# Side-chain replacements in an antibody Fv against a cytosolic protein from Bacilli

The binder, an antibody Fv, covered a largely helical surface of a cytosolic protein from Bacilli. A glutamate-rich stretch ran through this site, with leucine, phenylalanine and methionine side chains alongside it and basic residues at the margins.

Target sequence: MKTFYDVQQLLKRFGMIVYTGNRLGDLELMEEELQEIYEMKMLEQDNYLVAKMILRNEISRERDKHESNN

Starting design: VH: QVQLQESGPGLVKPSETLSLTCTVSGGSISGAKSTWIRQPPGKGLEWIGYIVDGGSPNYNPSLKSRVTISVDTSKSQFSLKLSSVTAADTAVYYCATRQYDPGRGYVRTAVWGHGTTVTVSS VL: DIQMTQSPSSVSASVGDRVTITCRASQGIYSYLAWYQQKPGKAPKLLIYAARYLQSGVPSRFSGSGSGTDFTLTISSLQPEDFATYYCQQKYDGTVTFGQGTKVEIK

Backbone model:
Amino acid sequence: MKTFYDVQQLLKRFGMIVYTGNRLGDLELMEEELQEIYEMKMLEQDNYLVAKMILRNEISRERDKHESNN
Amino acid sequence: QVQLQESGPGLVKPSETLSLTCTVSGGSISGAKSTWIRQPPGKGLEWIGYIVDGGSPNYNPSLKSRVTISVDTSKSQFSLKLSSVTAADTAVYYCATRQYDPGRGYVRTAVWGHGTTVTVSS
Amino acid sequence: DIQMTQSPSSVSASVGDRVTITCRASQGIYSYLAWYQQKPGKAPKLLIYAARYLQSGVPSRFSGSGSGTDFTLTISSLQPEDFATYYCQQKYDGTVTFGQGTKVEIK
Repeated sequence: MKTFYDVQQLLKRFGMIVYTGNRLGDLELMEEELQEIYEMKMLEQDNYLVAKMILRNEISRERDKHESNN
Repeated sequence: QVQLQESGPGLVKPSETLSLTCTVSGGSISGAKSTWIRQPPGKGLEWIGYIVDGGSPNYNPSLKSRVTISVDTSKSQFSLKLSSVTAADTAVYYCATRQYDPGRGYVRTAVWGHGTTVTVSS
Repeated sequence: DIQMTQSPSSVSASVGDRVTITCRASQGIYSYLAWYQQKPGKAPKLLIYAARYLQSGVPSRFSGSGSGTDFTLTISSLQPEDFATYYCQQKYDGTVTFGQGTKVEIK
């Protein structure tokens, strides 16, 4: 688990493939889905923590873009 | 179709233990996320806790000292025990489960039981 | 514990009206928020998950918005079957908390 693509592929294996074109909203949806598969014991803690960090970095980057445009 | 049915005594005396069972048919309880929720009369919903088979349960902190949730996969059931009940524990109790299908991935939508009323009264 | 506060407690509206219900979390919960509809004598039904995504089979007149602490459920054109109580739910931080509910009554 190293890249955002790896997180996307992980969620895809669990049937989590809905994107709406709202990038920030879709990233936040991915974070909720990641937490759910962790709570269902389908993902080990170390992999969960790394995937969560990758998502948080992407979300932070997207929020910085929105703040810059203001 | 996955279906859930709550069962247990509708009347429980104060200080005793409330005990409910949720029976799951049309699906597997193994690897499922199994949840209990309650709703006191005329009030909102309160989450009680969940369990995934093979894992530790996760409880609402306000109820944790009195709650036990367990799974019996051989009977396709999961259960709720709430000890030392008072009138404040009178509610409709719902069970709910989210399934994992190894061939399809997880199922997002939980299936809910019909709810069963438990009254705590002398 | 994360407190969820809904507003208003009840609303009375006519068919065709736009109805807006708000939910405020006592701390940031990102988008870990769902909206449920409950009709008398029935179990709650999921409408919106992850603050903004419509559950399959739910009419498109329902929509959700918000993140962080402030969230909104909107019914764009109220229908007679929308008479119900609506609950927000958070599941951030490993616990689950519901709002106190908003009752929507048809005039």

Residues were numbered sequentially along each chain, without an antibody numbering scheme. All structures and binding effects were computed, and none was tested experimentally. Each variant was compared with the template, the best design up to that point.

## The margins of the site

The first variant carried threonine in place of heavy-chain Val52, lysine in place of heavy-chain Tyr100 and alanine in place of light-chain Gly94. On the target, Val52 had rested against Met40 and Lys41, Tyr100 against Phe14 and Met42, and Gly94 had grazed Gln35. Together, the replacements appeared to leave predicted affinity lower, and the template was kept. No reliable binding position emerged. Polar groups may have suited the greasy contacts poorly, but no replacement was isolated.

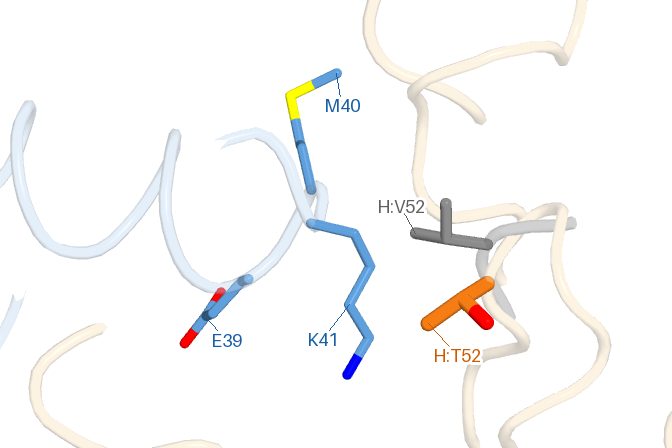
Threonine in place of heavy-chain Val52, laid onto the template's pose near target Glu39, Met40 and Lys41, with the old side chain gray, the new one orange and target residues blue. These views use one predicted model apiece and draw its polar contacts as dashes; the description keeps to bonds found in a majority of the models.

Next came tyrosine in place of heavy-chain Gly31, which had brushed target Met40 and Met42, and asparagine in place of both light-chain Tyr30 and Tyr32, which had contacted target Arg63 and Glu32, respectively. The combination was predicted to be affinity-neutral and was not retained. Tyr31 lay against Met42, Asn32 kept the Glu32 contact, and Asn30 only skimmed Glu31. Gains and losses may have cancelled.

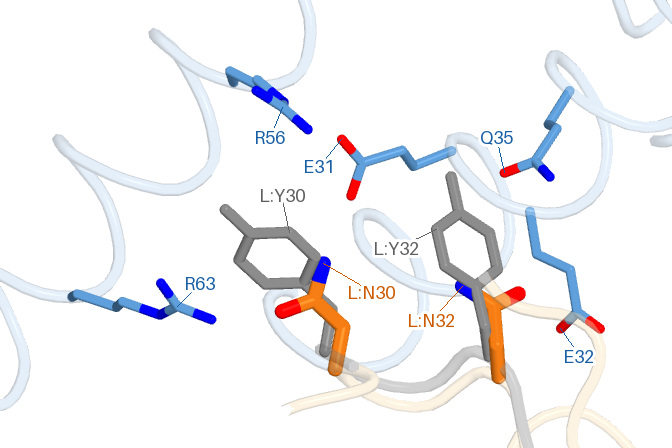
Asparagine in place of light-chain Tyr30 and Tyr32, with target Glu31, Glu32, Gln35, Arg56 and Arg63.

## The glutamate-rich helical face

Asparagine was placed at light-chain Ala50, which had sat against target Leu29. This sequence bound more tightly in the model and became the template. Asn50 preserved that contact and added hydrogen bonds to target Glu32 and the backbone of Glu28 and Leu29. Its short amide probably reached polar partners that a methyl group could not engage.

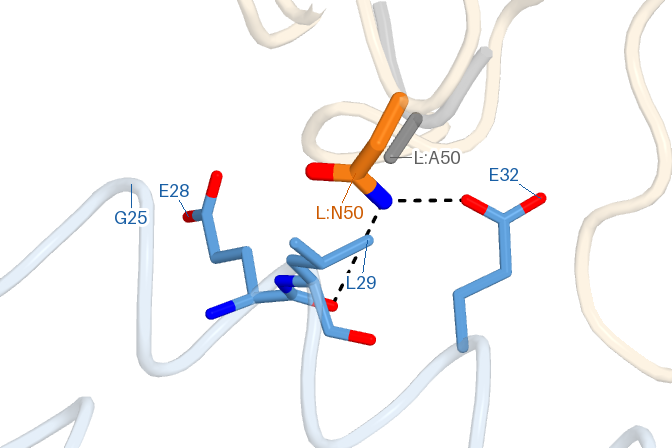
Asparagine in place of light-chain Ala50, with target Gly25, Glu28, Leu29 and Glu32.

Another variant combined arginine in place of heavy-chain Lys33, serine in place of heavy-chain Gly105 and asparagine in place of light-chain Tyr30. Lys33 had formed salt bridges with target Glu36 and Glu39 while lying against Met40. Gly105 had grazed target Arg13, Phe14 and Gly15, and Tyr30 had contacted Arg56 and Arg63. Predicted affinity came out far behind the template's, and the variant was dropped. The complex could not be modeled with confidence. Disturbed salt bridges were a possible cause, although this variant could not separate the replacements.

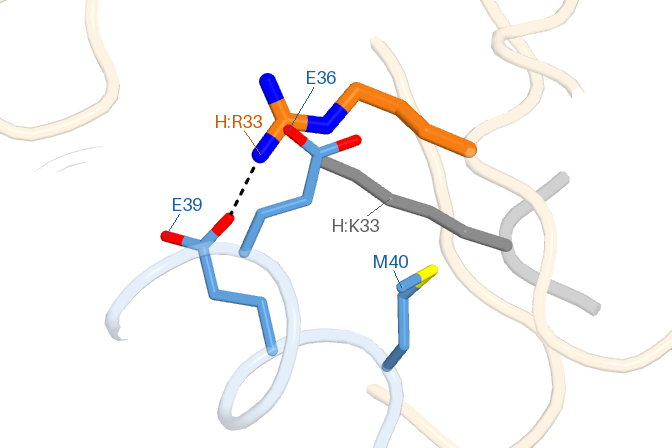
Arginine in place of heavy-chain Lys33, with target Glu36, Glu39 and Met40.

Lysine in place of heavy-chain Arg98 altered a residue that had packed and formed a salt bridge with target Glu36. It seemed to leave predicted affinity where it was, so the template stood. Lys98 maintained both interactions, suggesting that either cation served here. Elsewhere, light-chain Tyr30 gained a hydrogen bond to target Arg56.

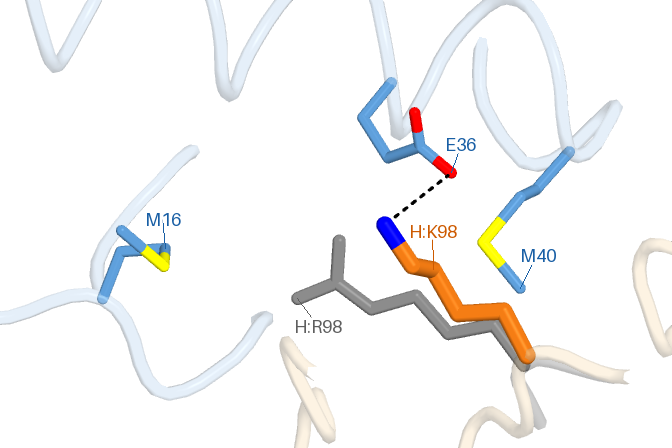
Lysine in place of heavy-chain Arg98, with target Met16, Glu36 and Met40.

Isoleucine in place of light-chain Tyr49, a framework residue bearing on target Leu29, was an affinity-neutral change in the model and was not adopted. Ile49 also contacted Leu29, which apparently did not need an aromatic partner.

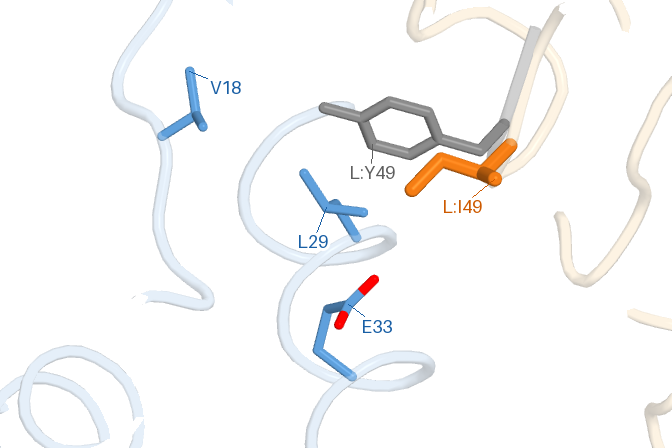
Isoleucine in place of light-chain Tyr49, with target Val18, Leu29 and Glu33.

Arginine in place of heavy-chain Lys33, the partner of target Glu36, Glu39 and Met40, was then examined alone. This sequence was predicted to bind far more loosely and was discarded. Again, no dependable pose was found. The replacement was therefore sufficient to explain the earlier loss in combination. Since the charge was conserved, the broader guanidinium group probably failed to fit where lysine's compact tip had joined the glutamates.

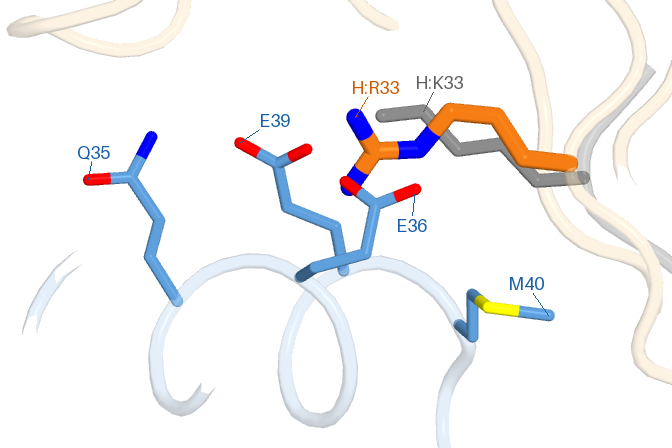
Arginine in place of heavy-chain Lys33, laid onto the template's pose near target Gln35, Glu36, Glu39 and Met40.

## The flanks around target Lys41 and Arg56

The next variant had lysine in place of heavy-chain Gly55, isoleucine in place of heavy-chain Val107 and serine in place of light-chain Tyr49. Gly55 had been in slight contact with target Lys41, and Tyr49 had rested on Leu29. Val107 had packed against target Met16 and Met40 and shared a backbone hydrogen bond with Phe14. Computed affinity fell well behind the template's, which remained in use. The binder could not be placed reliably. Repulsion from Lys41, crowding at position 107 or lost packing on Leu29 could each have contributed.

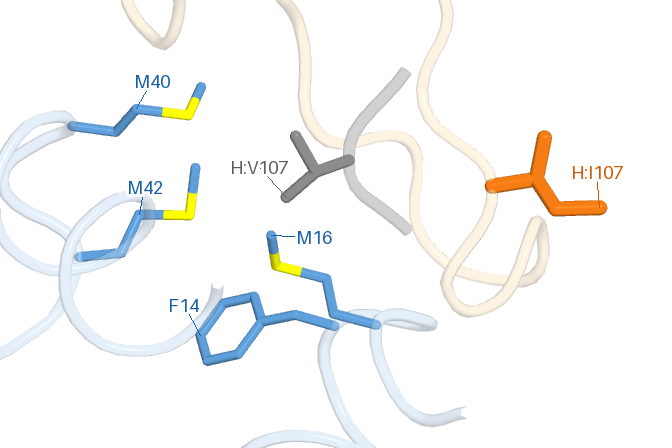
Isoleucine in place of heavy-chain Val107, laid onto the template's pose near target Phe14, Met16, Met40 and Met42.

Arginine was introduced in place of light-chain Tyr30, which had lain against target Arg56 and Arg63. It appeared to leave predicted affinity higher and was carried forward. Arg30 packed against target Glu31 and Arg56 and formed a salt bridge with Glu31. That pairing presumably outweighed the nearby like charges of Arg56 and Arg63.

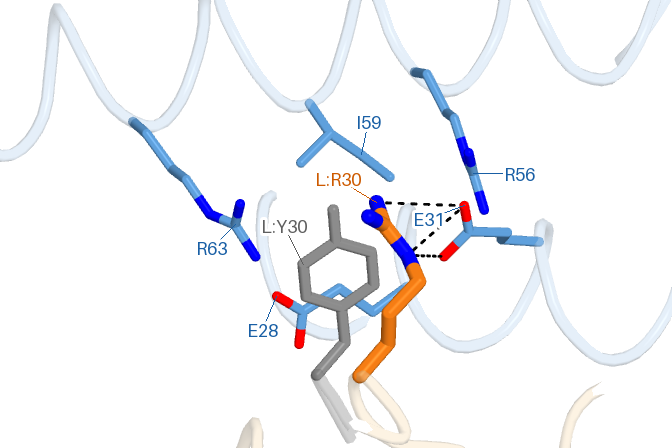
Arginine in place of light-chain Tyr30, with target Glu28, Glu31, Arg56, Ile59 and Arg63.

Glutamine in place of heavy-chain Gly55, at the fringe of target Lys41, was predicted to be affinity-reducing and was set aside. Gln55 made fuller contact with Lys41, so the contacts did not explain the loss. The loop may have depended on glycine's backbone freedom, which would also fit the earlier lysine variant.

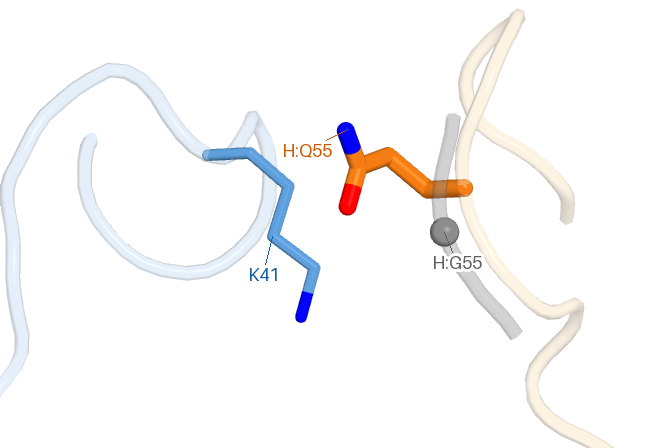
Glutamine in place of heavy-chain Gly55, with target Lys41.

## CDR-H3 and the light-chain loops

A further variant combined glutamate in place of heavy-chain Tyr100, glutamine in place of light-chain Tyr32 and lysine in place of light-chain Gly94. Tyr100 had covered target Phe14 and Met42. Tyr32 had contacted target Glu31, Glu32 and Gln35, hydrogen-bonding to the last, while Gly94 had skimmed Gln35 and Glu39. The sequence bound much more loosely in the model and was abandoned. Its pose was unresolved. Like the first variant, it put a charge at position 100 and a side chain at position 94, and either may have been costly.

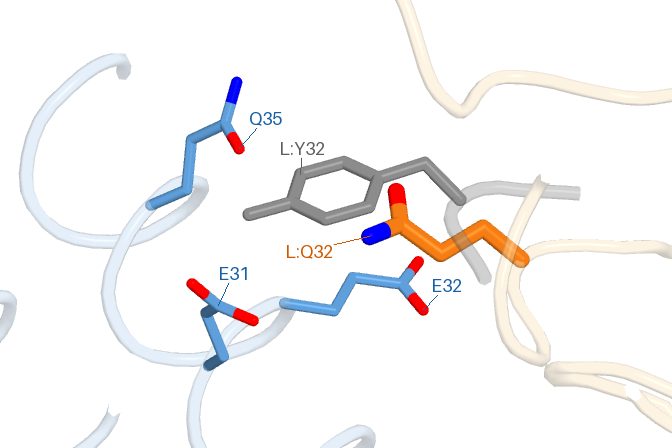
Glutamine in place of light-chain Tyr32, with target Glu31, Glu32 and Gln35.

Tyrosine in place of heavy-chain Gln99, which had grazed target Met40, came out even with the template in predicted affinity and was not kept. The ring reached Met40 no better, so its bulk apparently went unused.

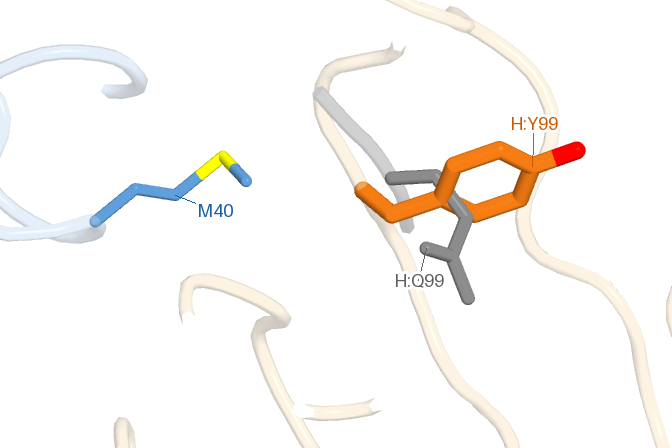
Tyrosine in place of heavy-chain Gln99, with target Met40.

Glycine was tried in place of heavy-chain Arg104, which had no persistent target contact. It seemed to leave computed affinity unchanged, and the template stood. Gly104 also made no lasting contact, suggesting that a positive charge offered little without an acidic partner in reach.

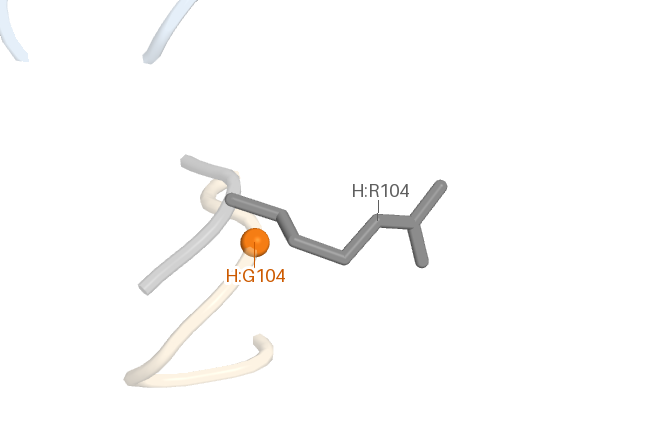
Glycine in place of heavy-chain Arg104, with no target residue close enough to be drawn.

Histidine in place of light-chain Tyr32, the neighbor of target Glu31, Glu32 and Gln35, was predicted to be affinity-neutral and was not taken up. His32 stayed against the glutamates but lost Gln35, hydrogen bond included. That interaction therefore seemed dispensable.

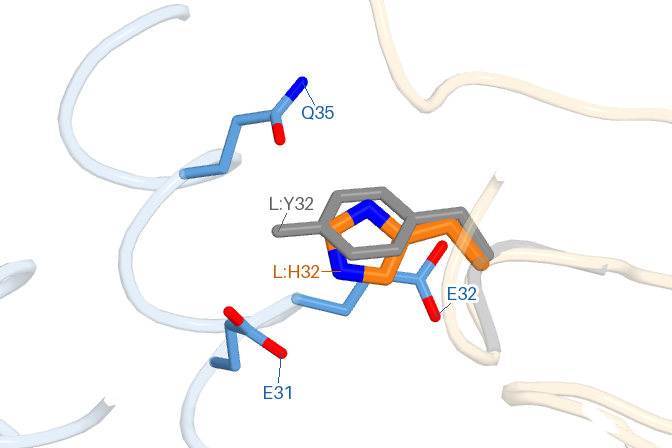
Histidine in place of light-chain Tyr32, with target Glu31, Glu32 and Gln35.

Lysine in place of heavy-chain Arg98 was then joined by isoleucine in place of heavy-chain Tyr100 and histidine in place of light-chain Tyr53. Arg98 had paired with target Glu36, and Tyr100 had contacted Phe14 and Met42. Tyr53 had packed against target Gly25 and Leu29, with hydrogen bonds to Asp26 and the backbone of Gly25 and Asp26. The sequence was predicted to bind more tightly and became the template. Lys98 kept its salt bridge, Ile100 nestled against Phe14, Ile37 and Met40, and His53 retained only Leu29. Better hydrophobic packing by Ile100 was a plausible reason, particularly as Lys98 alone had been neutral, but neither Ile100 nor His53 was isolated.

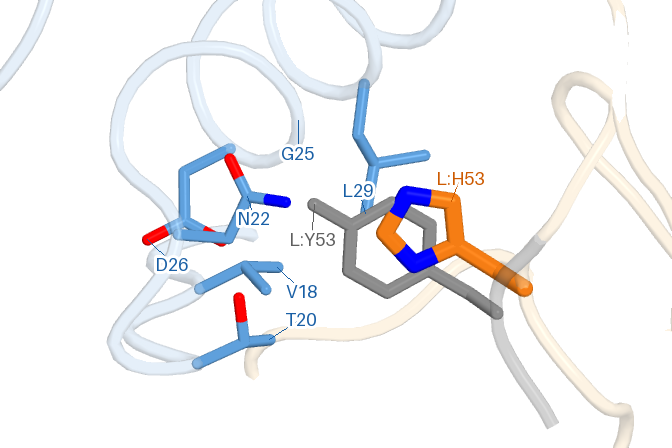
Histidine in place of light-chain Tyr53, with target Val18, Thr20, Asn22, Gly25, Asp26 and Leu29.

Tryptophan in place of light-chain Tyr92, which had just reached target Arg56, came out behind the template in predicted affinity and was not retained. Trp92 was equally peripheral, and the contacts left the decline unexplained.

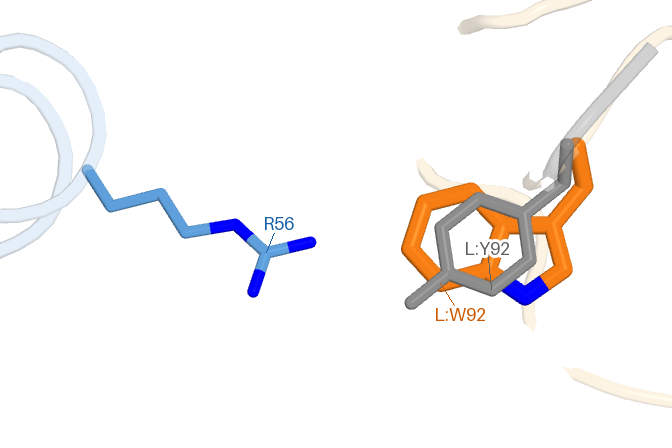
Tryptophan in place of light-chain Tyr92, with target Arg56.

## The interface as a whole

The best design carried heavy-chain Lys98 and Ile100 with light-chain Arg30, Asn50 and His53. Its complex was modeled with confidence, and its predicted binding was far stronger than that of the starting design.

Final design: VH: QVQLQESGPGLVKPSETLSLTCTVSGGSISGAKSTWIRQPPGKGLEWIGYIVDGGSPNYNPSLKSRVTISVDTSKSQFSLKLSSVTAADTAVYYCATKQIDPGRGYVRTAVWGHGTTVTVSS VL: DIQMTQSPSSVSASVGDRVTITCRASQGIRSYLAWYQQKPGKAPKLLIYNARHLQSGVPSRFSGSGSGTDFTLTISSLQPEDFATYYCQQKYDGTVTFGQGTKVEIK

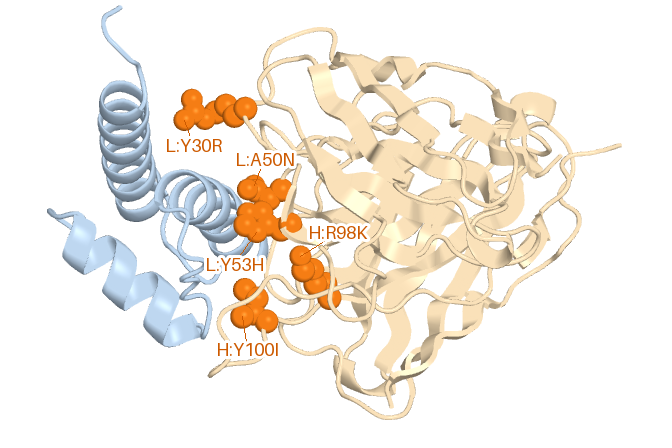
The whole final complex, with the target pale blue, the binder pale orange and side chains that differ from the start as orange spheres.

The predictions favored well-placed cations and hydrogen-bond donors along the target's glutamates. Heavy-chain position 33 called for lysine against Glu36 and Glu39, whereas position 98 accepted lysine or arginine against Glu36. Light-chain Arg30 toward Glu31 and Asn50 toward Glu32 and the helix backbone each improved predicted binding alone. Light-chain Arg52 and Lys91, never varied, formed salt bridges with Glu28 and Glu36, respectively.

Nonpolar side chains appeared to suit the rest: heavy-chain Ile100 against target Phe14, Ile37 and Met40, heavy-chain Val52 against Met40, and tyrosine or isoleucine at light-chain position 49 against Leu29. The models argued against arginine at heavy-chain position 33, glutamine at heavy-chain position 55 and tryptophan at light-chain position 92. Less certainly, because they appeared only in combinations, charges at heavy-chain position 100 and side chains at light-chain position 94 were also disfavored.